The surface of Peptidase M15 covered by this nanobody was made mostly of loops, with a few strand residues and a small part of a helix. It offered aromatic and aliphatic side chains mixed with charged ones.

Target sequence: MSEHTFDARSESNLKTLLPAAQVKAREWLRRCLDAGINLKIICGTRTWEEQEALYEQGRSKPGKVVTNARAGYSYHNFGIAWDFVVFSSDFTVALWNSPDMARAGRIAEAMGLEWGGSWKGFVDTPHVQINTGLTLAQMRERHRKGERIL

Starting nanobody: QVQLQESGGGLVQAGGSLRLTCALSERDPFINTLGWFRQPPGKEREFVASLELSDGSTHYTDSVKGRFTISRDNAENTLYLQMNSLKTEDTAVYYCAAERYYYYLRESRYIYWGQGTQVTVSS

This is the structural model for those sequences.
Amino acid sequence: MSEHTFDARSESNLKTLLPAAQVKAREWLRRCLDAGINLKIICGTRTWEEQEALYEQGRSKPGKVVTNARAGYSYHNFGIAWDFVVFSSDFTVALWNSPDMARAGRIAEAMGLEWGGSWKGFVDTPHVQINTGLTLAQMRERHRKGERIL
Amino acid sequence: QVQLQESGGGLVQAGGSLRLTCALSERDPFINTLGWFRQPPGKEREFVASLELSDGSTHYTDSVKGRFTISRDNAENTLYLQMNSLKTEDTAVYYCAAERYYYYLRESRYIYWGQGTQVTVSS
């Protein structure tokens, strides 16, 4: 195995990202782990089809509601975003309110990435993404036109 | 695909005690809460007690406070409900449940349930 192989959960999510985003996510993860933050990447890219199916759960389809975002209304639909969480030292419990969540977010910002914990209005502490300078509406327009995001 | 298996139910006289056990088949780090619910005869299932895994805090419905204690053995991946000073009103099928966090919605929902164990308190 390469010396840069991470845990299986993080690896499965990293490989869903656009190539340029994956490079940044891997470096961010390495820095966080080197800083002693016990975290994993728990979500990567979600296709538009997957997003719409999740949105319909608990609405037009049975099950519990699990998201309020339709297809194209999540940064995760564009291959540029990932979520993380800090875990207990034995990895048996996700610690969503750990102070280390913000430490990891600050590391992302120091690298020029965008951290959802610094957002105004709708804070998303687990969320990290490539800083594209685009709104979701602009990303949807690029998608419609067949233009690249990165 | 966490499976929950309750045991420890039975017939007990009012004033007596029982200890319910719930074995969890595997760990899911996104389970944030373990709980006990009960369904009295002819009534809807109701909350009894819960244990937050992150900090160990506990919560109880008013009718069982001071009589019931929820606890966990992390090494055995097992949840307990110690029921003391039992009353006939405590007669119910007791269910173990696990609440999973859905970070897309910033919401938690009980999605893993055991099949239940009968507790009958006779006068």
């Amino acid at each position: 195995m390469s010396e840069h192989t991470f845990d299986a959960r993080s690896e499965s999510n990293l490989k869903t990202l656009l190539p340029a985003a994956q490079v940044k996510a891997r470096e961010w993860l390495r820095r966080c782990l080197d800083a002693g933050i016990n975290l994993k990447i728990i979500c990567g890219t979600r296709t538009w089809e997957e997003q719409e199916a999740l949105y319909e759960q608990g609405r037009s389809k049975p099950g519990k509601v699990v998201t309020n975002a339709r297809a194209g209304y999540s940064y995760h639909n564009f291959g540029i975003a990932w979520d993380f969480v800090v875990f207990s030292s034995d990895f048996t419990v996700a610690l969503w309110n750990s102070p280390d969540m913000a430490r990891a977010g600050r590391i992302a910002e120091a690298m020029g990435l965008e951290w959802g914990g610094s957002w105004k209005g709708f804070v998303d502490t687990p969320h990290v993404q490539i800083n594209t300078g685009l709104t979701l509406a602009q990303m949807r327009e690029r998608h419609r036109k067949g233009e690249r995001i990165l | 695909q966490v499976q929950l298996q309750e045991s420890g139910g039975g017939l007990v006289q009012a004033g007596g005690s029982l200890r319910l056990t719930c074995a969890l088949s595997e760990r899911d780090p996104f389970i944030n809460t373990l709980g006990w619910f009960r369904q009295p005869p002819g009534k809807e299932r109701e909350f009894v007690a819960s244990l937050e895994l992150s900090d160990g805090s506990t919560h109880y419905t008013d009718s069982v406070k001071g009589r019931f204690t929820i606890s966990r053995d992390n090494a055995e991946n097992t949840l307990y409900l110690q029921m003391n000073s039992l009353k006939t009103e405590d007669t119910a099928v007791y269910y173990c449940a696990a609440e999973r966090y859905y970070y897309y919605l910033r919401e938690s929902r009980y999605i893993y349930w055991g099949q239940g164990t009968q507790v009958t308190v006779s006068s």

All structures and binding changes here came from computational predictions, not measurements. Numbering is sequential along each chain, rather than by an antibody scheme.

At the start, the binder's first recognition loop, CDR1, lay against target Phe87, Thr92, Ala94 and Trp96, and CDR2 touched target Val93. CDR3 spanned the target from Trp96, Asp83 and Asp124 to Arg46 and the Lys64–Thr67 loop.

## Design 1: P29A, L105V

P29A with L105V was predicted to diminish binding. Binder Pro29 had rested on target Phe87 and shared a backbone hydrogen bond with Ala94, while binder Leu105 covered target Val65, Val66 and Thr67. Smaller side chains may have buried less surface, but no reliable pose emerged. The starting design remained the current lead.

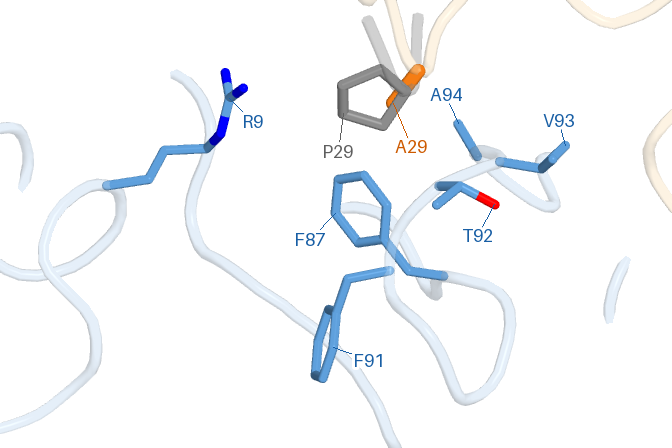
P29A near target Phe87 and Ala94, with the old side chain gray, the new one orange and target residues blue. Throughout, dashed lines are the polar contacts of just the one model drawn; the text goes by what most predictions agree on, which may be fewer bonds.

## Design 2: Y101W, Y104R

With Y101W and Y104R, predicted affinity decreased. Binder Tyr101 had leaned on target Trp96, and binder Tyr104 had touched target Cys43 and hydrogen-bonded to Arg46. The new arginine might have repelled Arg46, or the larger indole crowded Trp96; the placement was too uncertain to tell.

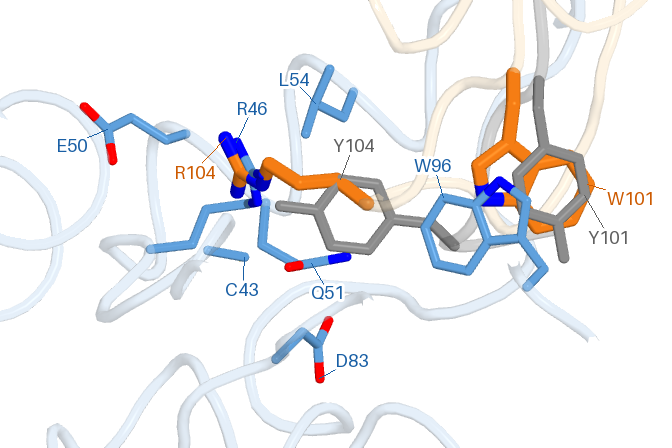
Y104R and Y101W laid onto the earlier pose, near target Arg46 and Trp96.

## Design 3: Y104G, I111T

Y104G and I111T gave weaker predicted binding. Glycine removed the ring that had met target Cys43 and Arg46, and may have loosened CDR3. Binder Ile111 had made no consistent target contact, and the variant could not be placed reliably.

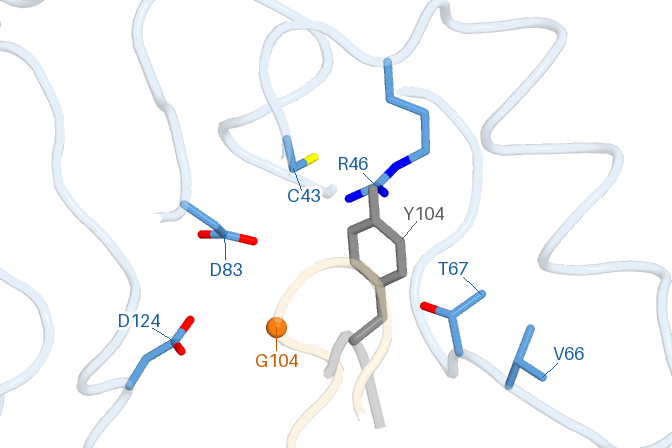
Y104G beside target Cys43 and Arg46.

## Design 4: P29V, L53H

Pairing P29V with L53H lowered predicted affinity. Valine replaced the rigid proline against target Phe87, and polar histidine replaced the leucine against target Val93. Either could have disturbed this nonpolar patch, though the new contacts were unresolved.

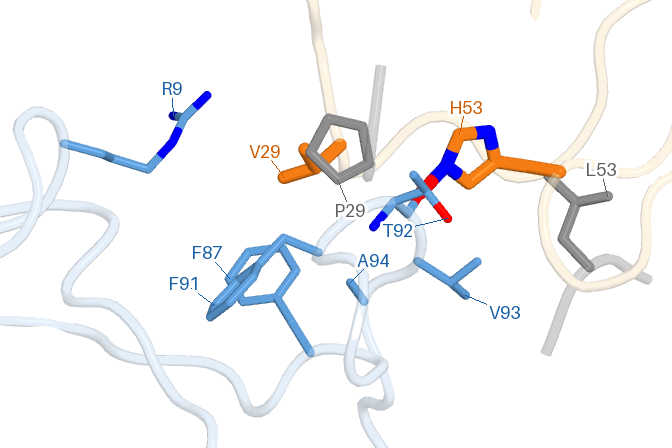
P29V and L53H near target Phe87, Val93 and Ala94.

## Design 5: Y104I, L105V

Y104I with L105V was predicted to boost binding, and this became the current lead. Binder Ile104 gave up tyrosine's hydrogen bond and only grazed target Arg46, Leu54 and Val66. Binder Val105 kept just target Val66 from leucine's contacts. These sparser contacts did not explain the gain; perhaps the compact, β-branched side chains favored a better loop shape.

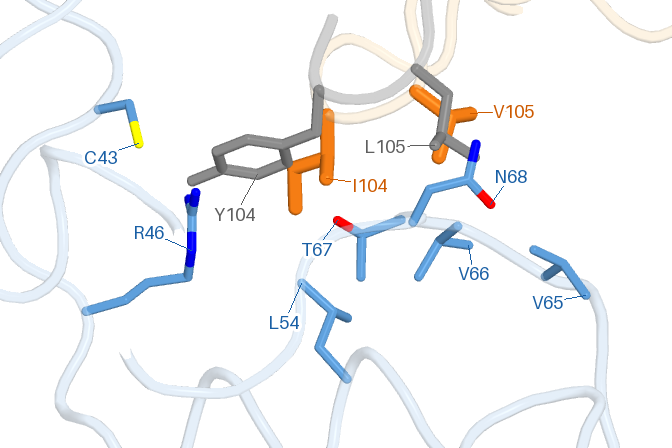
Y104I and L105V near target Arg46, Leu54 and Val66.

## Design 6: Y101W, I104S

After Y101W and I104S, predicted binding was much weaker. Binder Tyr101 had met target Trp96, and binder Ile104 had brushed target Arg46, Leu54 and Val66. No dependable pose remained. Both designs containing Y101W had now lost ground, but the small, polar serine could also have been responsible.

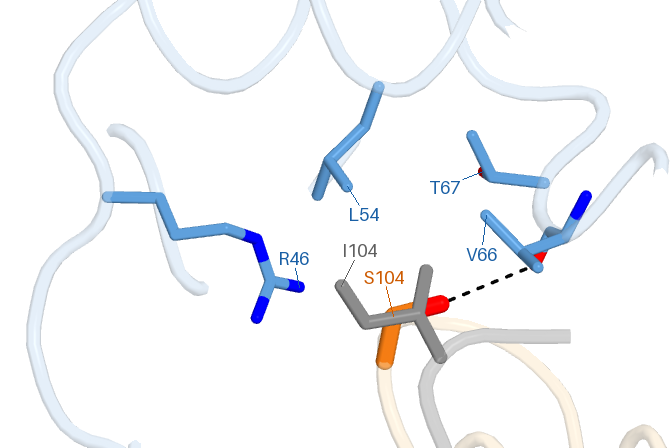
I104S near target Arg46, Leu54 and Val66.

## Design 7: V105I, R106S

V105I and R106S sharply decreased predicted affinity. Serine could not keep binder Arg106's salt bridge to target Asp124, and isoleucine added bulk where binder Val105 had met target Val66. Either might have contributed, and the variant's position was uncertain.

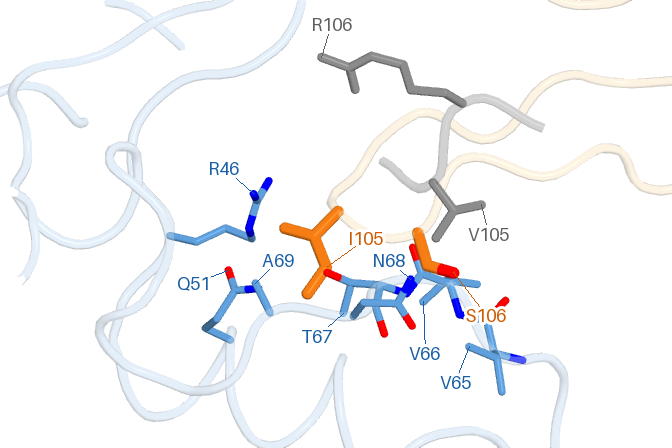
V105I and R106S laid onto the earlier pose, near target Val65, Val66 and Thr67.

## Design 8: V105G, I111T

The combination of V105G and I111T was predicted to diminish binding greatly. Glycine removed the side chain resting on target Val66, a plausible cost, although no trustworthy pose showed the consequences. Binder Ile111 again had no lasting target contact, but could have supported CDR3.

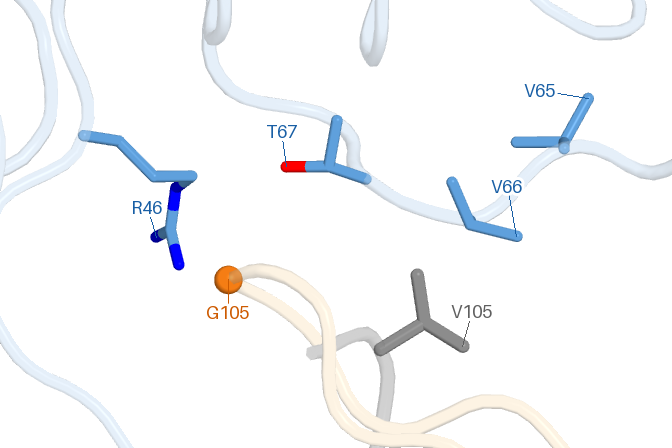
V105G laid onto the earlier pose, beside target Val65, Val66 and Thr67.

## Design 9: P29A, E99K

With P29A and E99K, predicted affinity increased, and both joined the current lead. Binder Ala29 kept proline's contacts with target Phe87, Thr92 and Val93, plus the backbone hydrogen bond to Ala94. Neither glutamate nor lysine at binder position 99 steadily touched the target.

Elsewhere, binder framework residue Asn74 gained a hydrogen bond to target Asp90, while binder Arg106 lost its salt bridge to target Asp124, suggesting a shift in seating. P29A and L105V had lowered predicted affinity in design 1, so their value apparently depended on the surrounding sequence.

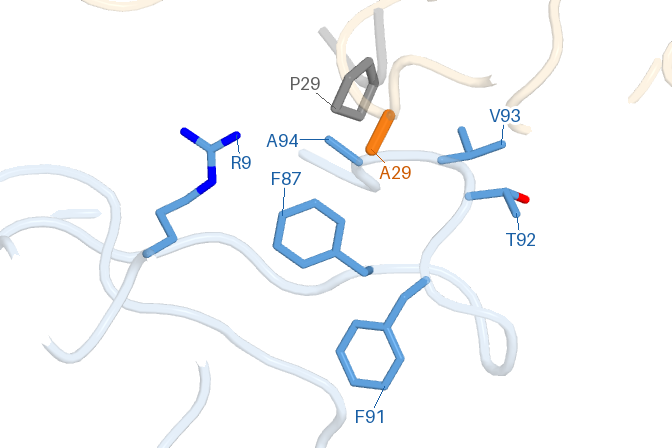
P29A near target Phe87, Thr92, Val93 and Ala94.

## Design 10: R100Y, S108A

R100Y and S108A made predicted binding stronger and were carried into the current lead. Neither position held a target contact before or after, so the effect was probably indirect, perhaps through CDR3 shape. Binder Tyr102 gained packing against target Lys64 and Val66, and binder Phe30 exchanged target Arg9 for Ile42. Binder Ala29 and Tyr103 lost touch with target Thr92 and Cys43, respectively.

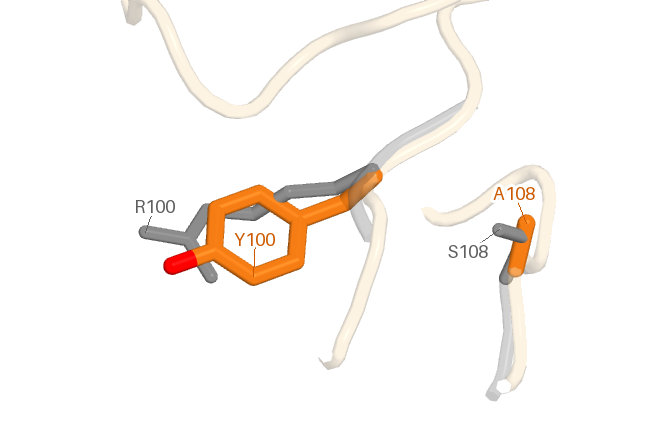
R100Y and S108A, with the old binder laid onto the new pose and no target residue close enough to draw.

## Design 11: D28L, Y103F

For D28L with Y103F, predicted affinity fell steeply. Binder Tyr103 had nestled among target Ile42, Asp83, Trp96 and Pro126, hydrogen-bonding to Asp83, whereas binder Asp28 only skimmed target Thr92. Losing the hydroxyl beside a carboxylate was a plausible cause, but the pose was unresolved and D28L could not be excluded.

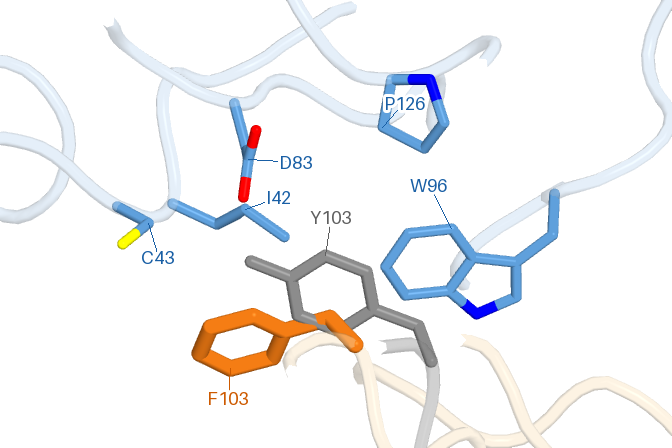
Y103F among target Ile42, Asp83, Trp96 and Pro126.

## Design 12: D28L, V105I

D28L and V105I left predicted binding far weaker. In the current lead, binder Val105 fitted against target Val65, Val66 and Thr67, where isoleucine may have been too large. Binder Asp28 hardly met target Thr92 but might have shaped CDR1. No reliable placement distinguished these possibilities.

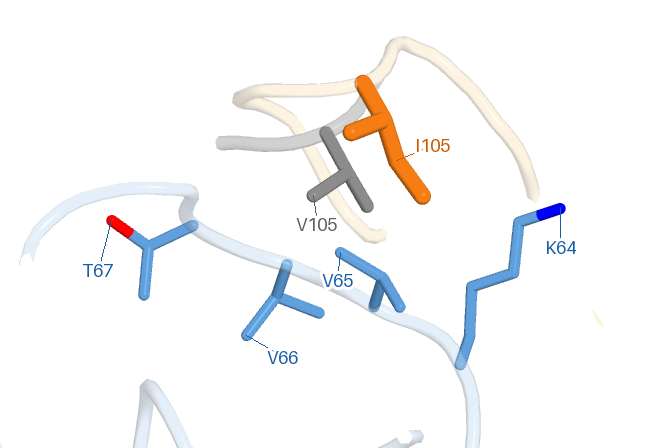
V105I beside target Lys64, Val65, Val66 and Thr67.

## Design 13: I104P, R106M

Introducing I104P and R106M produced a large decrease in predicted affinity. Binder Ile104 had lain against target Val66 and Thr67, and binder Arg106 had hydrogen-bonded to the backbone of target Val123. Proline restricts the backbone and methionine lacks arginine's donor groups, so either could have upset the fit. The new contacts could not be established.

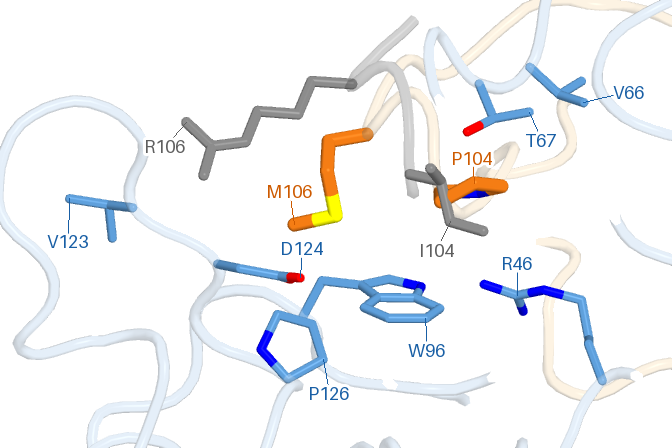
R106M and I104P near target Val66, Thr67 and Val123.

## Design 14: F30S, Y102Q

F30S with Y102Q was predicted to diminish binding severely. Binder Phe30 had covered target Ile42, Ala94 and Trp96, and binder Tyr102 had met target Lys64 and Val66. Replacing both rings with smaller polar groups probably cost nonpolar packing, though no convincing pose was found.

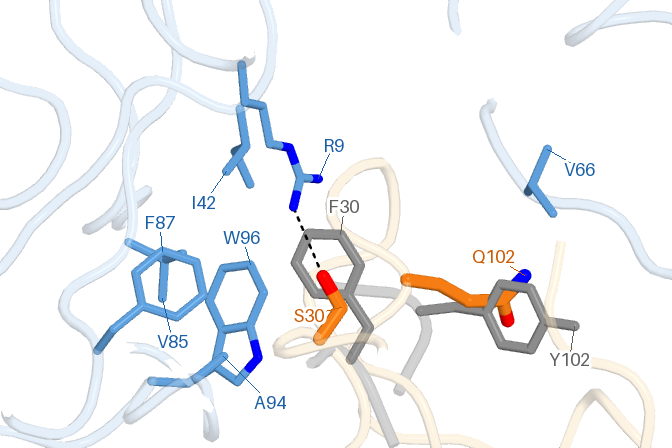
F30S and Y102Q near target Ile42, Val66, Ala94 and Trp96.

## Design 15: Y102F, V105G

Following Y102F and V105G, predicted binding was weaker. Binder Phe102 did not hold tyrosine's contacts with target Lys64 and Val66, and binder Gly105 kept only a glancing touch on Val66. Binder Ile104 also left target Thr67, suggesting a looser grip on that loop. The hydrogen bonds to target Asp83 and Asp90 disappeared, although binder Arg106 gained packing against target Asp124.

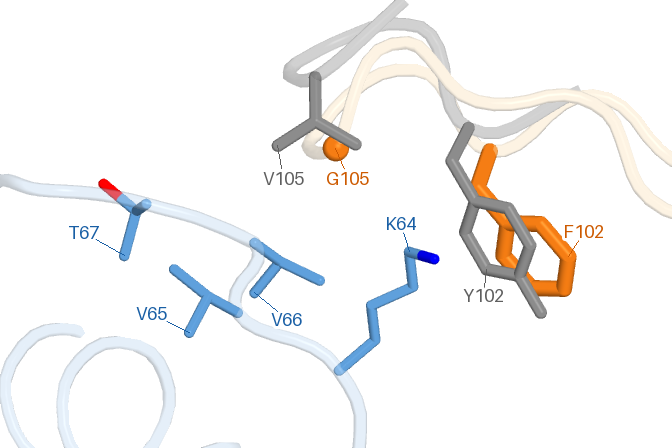
V105G and Y102F beside target Lys64, Val65, Val66 and Thr67.

## Design 16: R27S, Y103I

The substitutions R27S and Y103I decreased predicted affinity. Binder Ser27 lost arginine's contact with target Thr92. Binder Ile103 retained target Ile42 and Trp96 but reached neither Asp83 nor Pro126. Binder Tyr102 lost its packing and Asn74 its hydrogen bond. New contacts, including a salt bridge from binder Arg106 to target Asp83, apparently did not compensate.

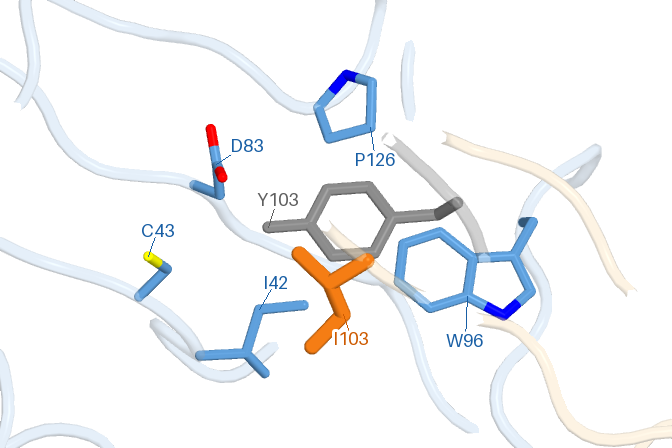
Y103I among target Ile42, Asp83, Trp96 and Pro126.

## Design 17: I104Y, V105L

I104Y and V105L, which restored the starting residues, weakened predicted binding. Binder Tyr104 regained its hydrogen bond to target Arg46 but lost isoleucine's packing against Val66 and Thr67, and binder Leu105 merely brushed target Val65. Binder Tyr102 also left that loop, and binder Tyr103 left target Ile42. The bulkier pair may have kept CDR3 from settling closely.

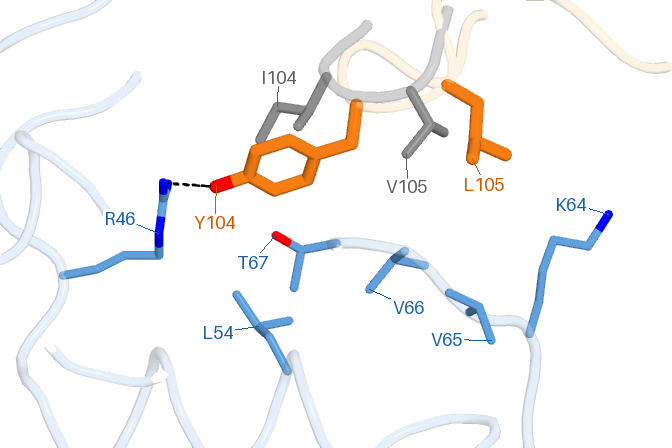
I104Y and V105L near target Arg46, Val65, Val66 and Thr67.

## The final lead

Design 10 was the best overall, carrying P29A, E99K, R100Y, Y104I, L105V and S108A. Its predicted binding was much stronger than the starting design's, and its interface was modelled with moderate confidence.

Final nanobody: QVQLQESGGGLVQAGGSLRLTCALSERDAFINTLGWFRQPPGKEREFVASLELSDGSTHYTDSVKGRFTISRDNAENTLYLQMNSLKTEDTAVYYCAAKYYYYIVREARYIYWGQGTQVTVSS

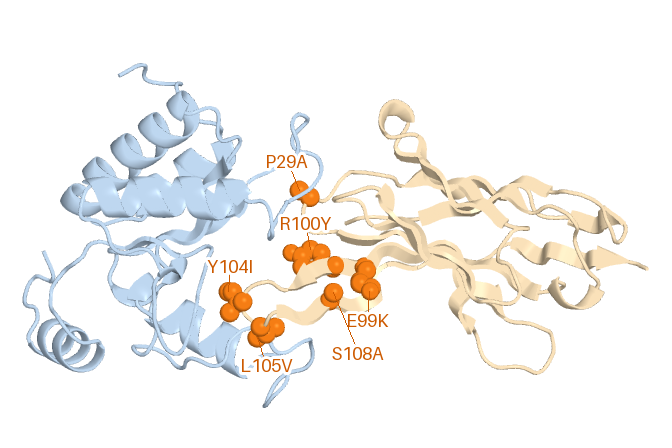
The whole final complex, with the target pale blue, the binder pale orange and side chains differing from the start as orange spheres.

## What this target wanted

The predictions favored aromatic binder residues around target Trp96: Phe30, Tyr101 and Tyr103, the last also hydrogen-bonding to target Asp83. Along the target's Lys64–Thr67 loop, they favored binder Tyr102 with the compact, branched pair Ile104 and Val105. Alanine sufficed at binder position 29, whose hydrogen bond to target Ala94 used the backbone. Binder Arg106 and Asn74 supplied polar links to target Val123 and Asp90, while binder Lys99, Tyr100 and Ala108 accompanied gains without steady contacts.

The predictions disfavored designs that removed those aromatic rings or the hydroxyls at binder positions 102 and 103, enlarged Tyr101 or Val105, or replaced Asp28 or Arg106. Glycine at 104 or 105, and serine, proline or arginine at 104, also appeared only in designs with weaker predicted binding. Because every substitution came with a partner, these preferences were inferred from combinations.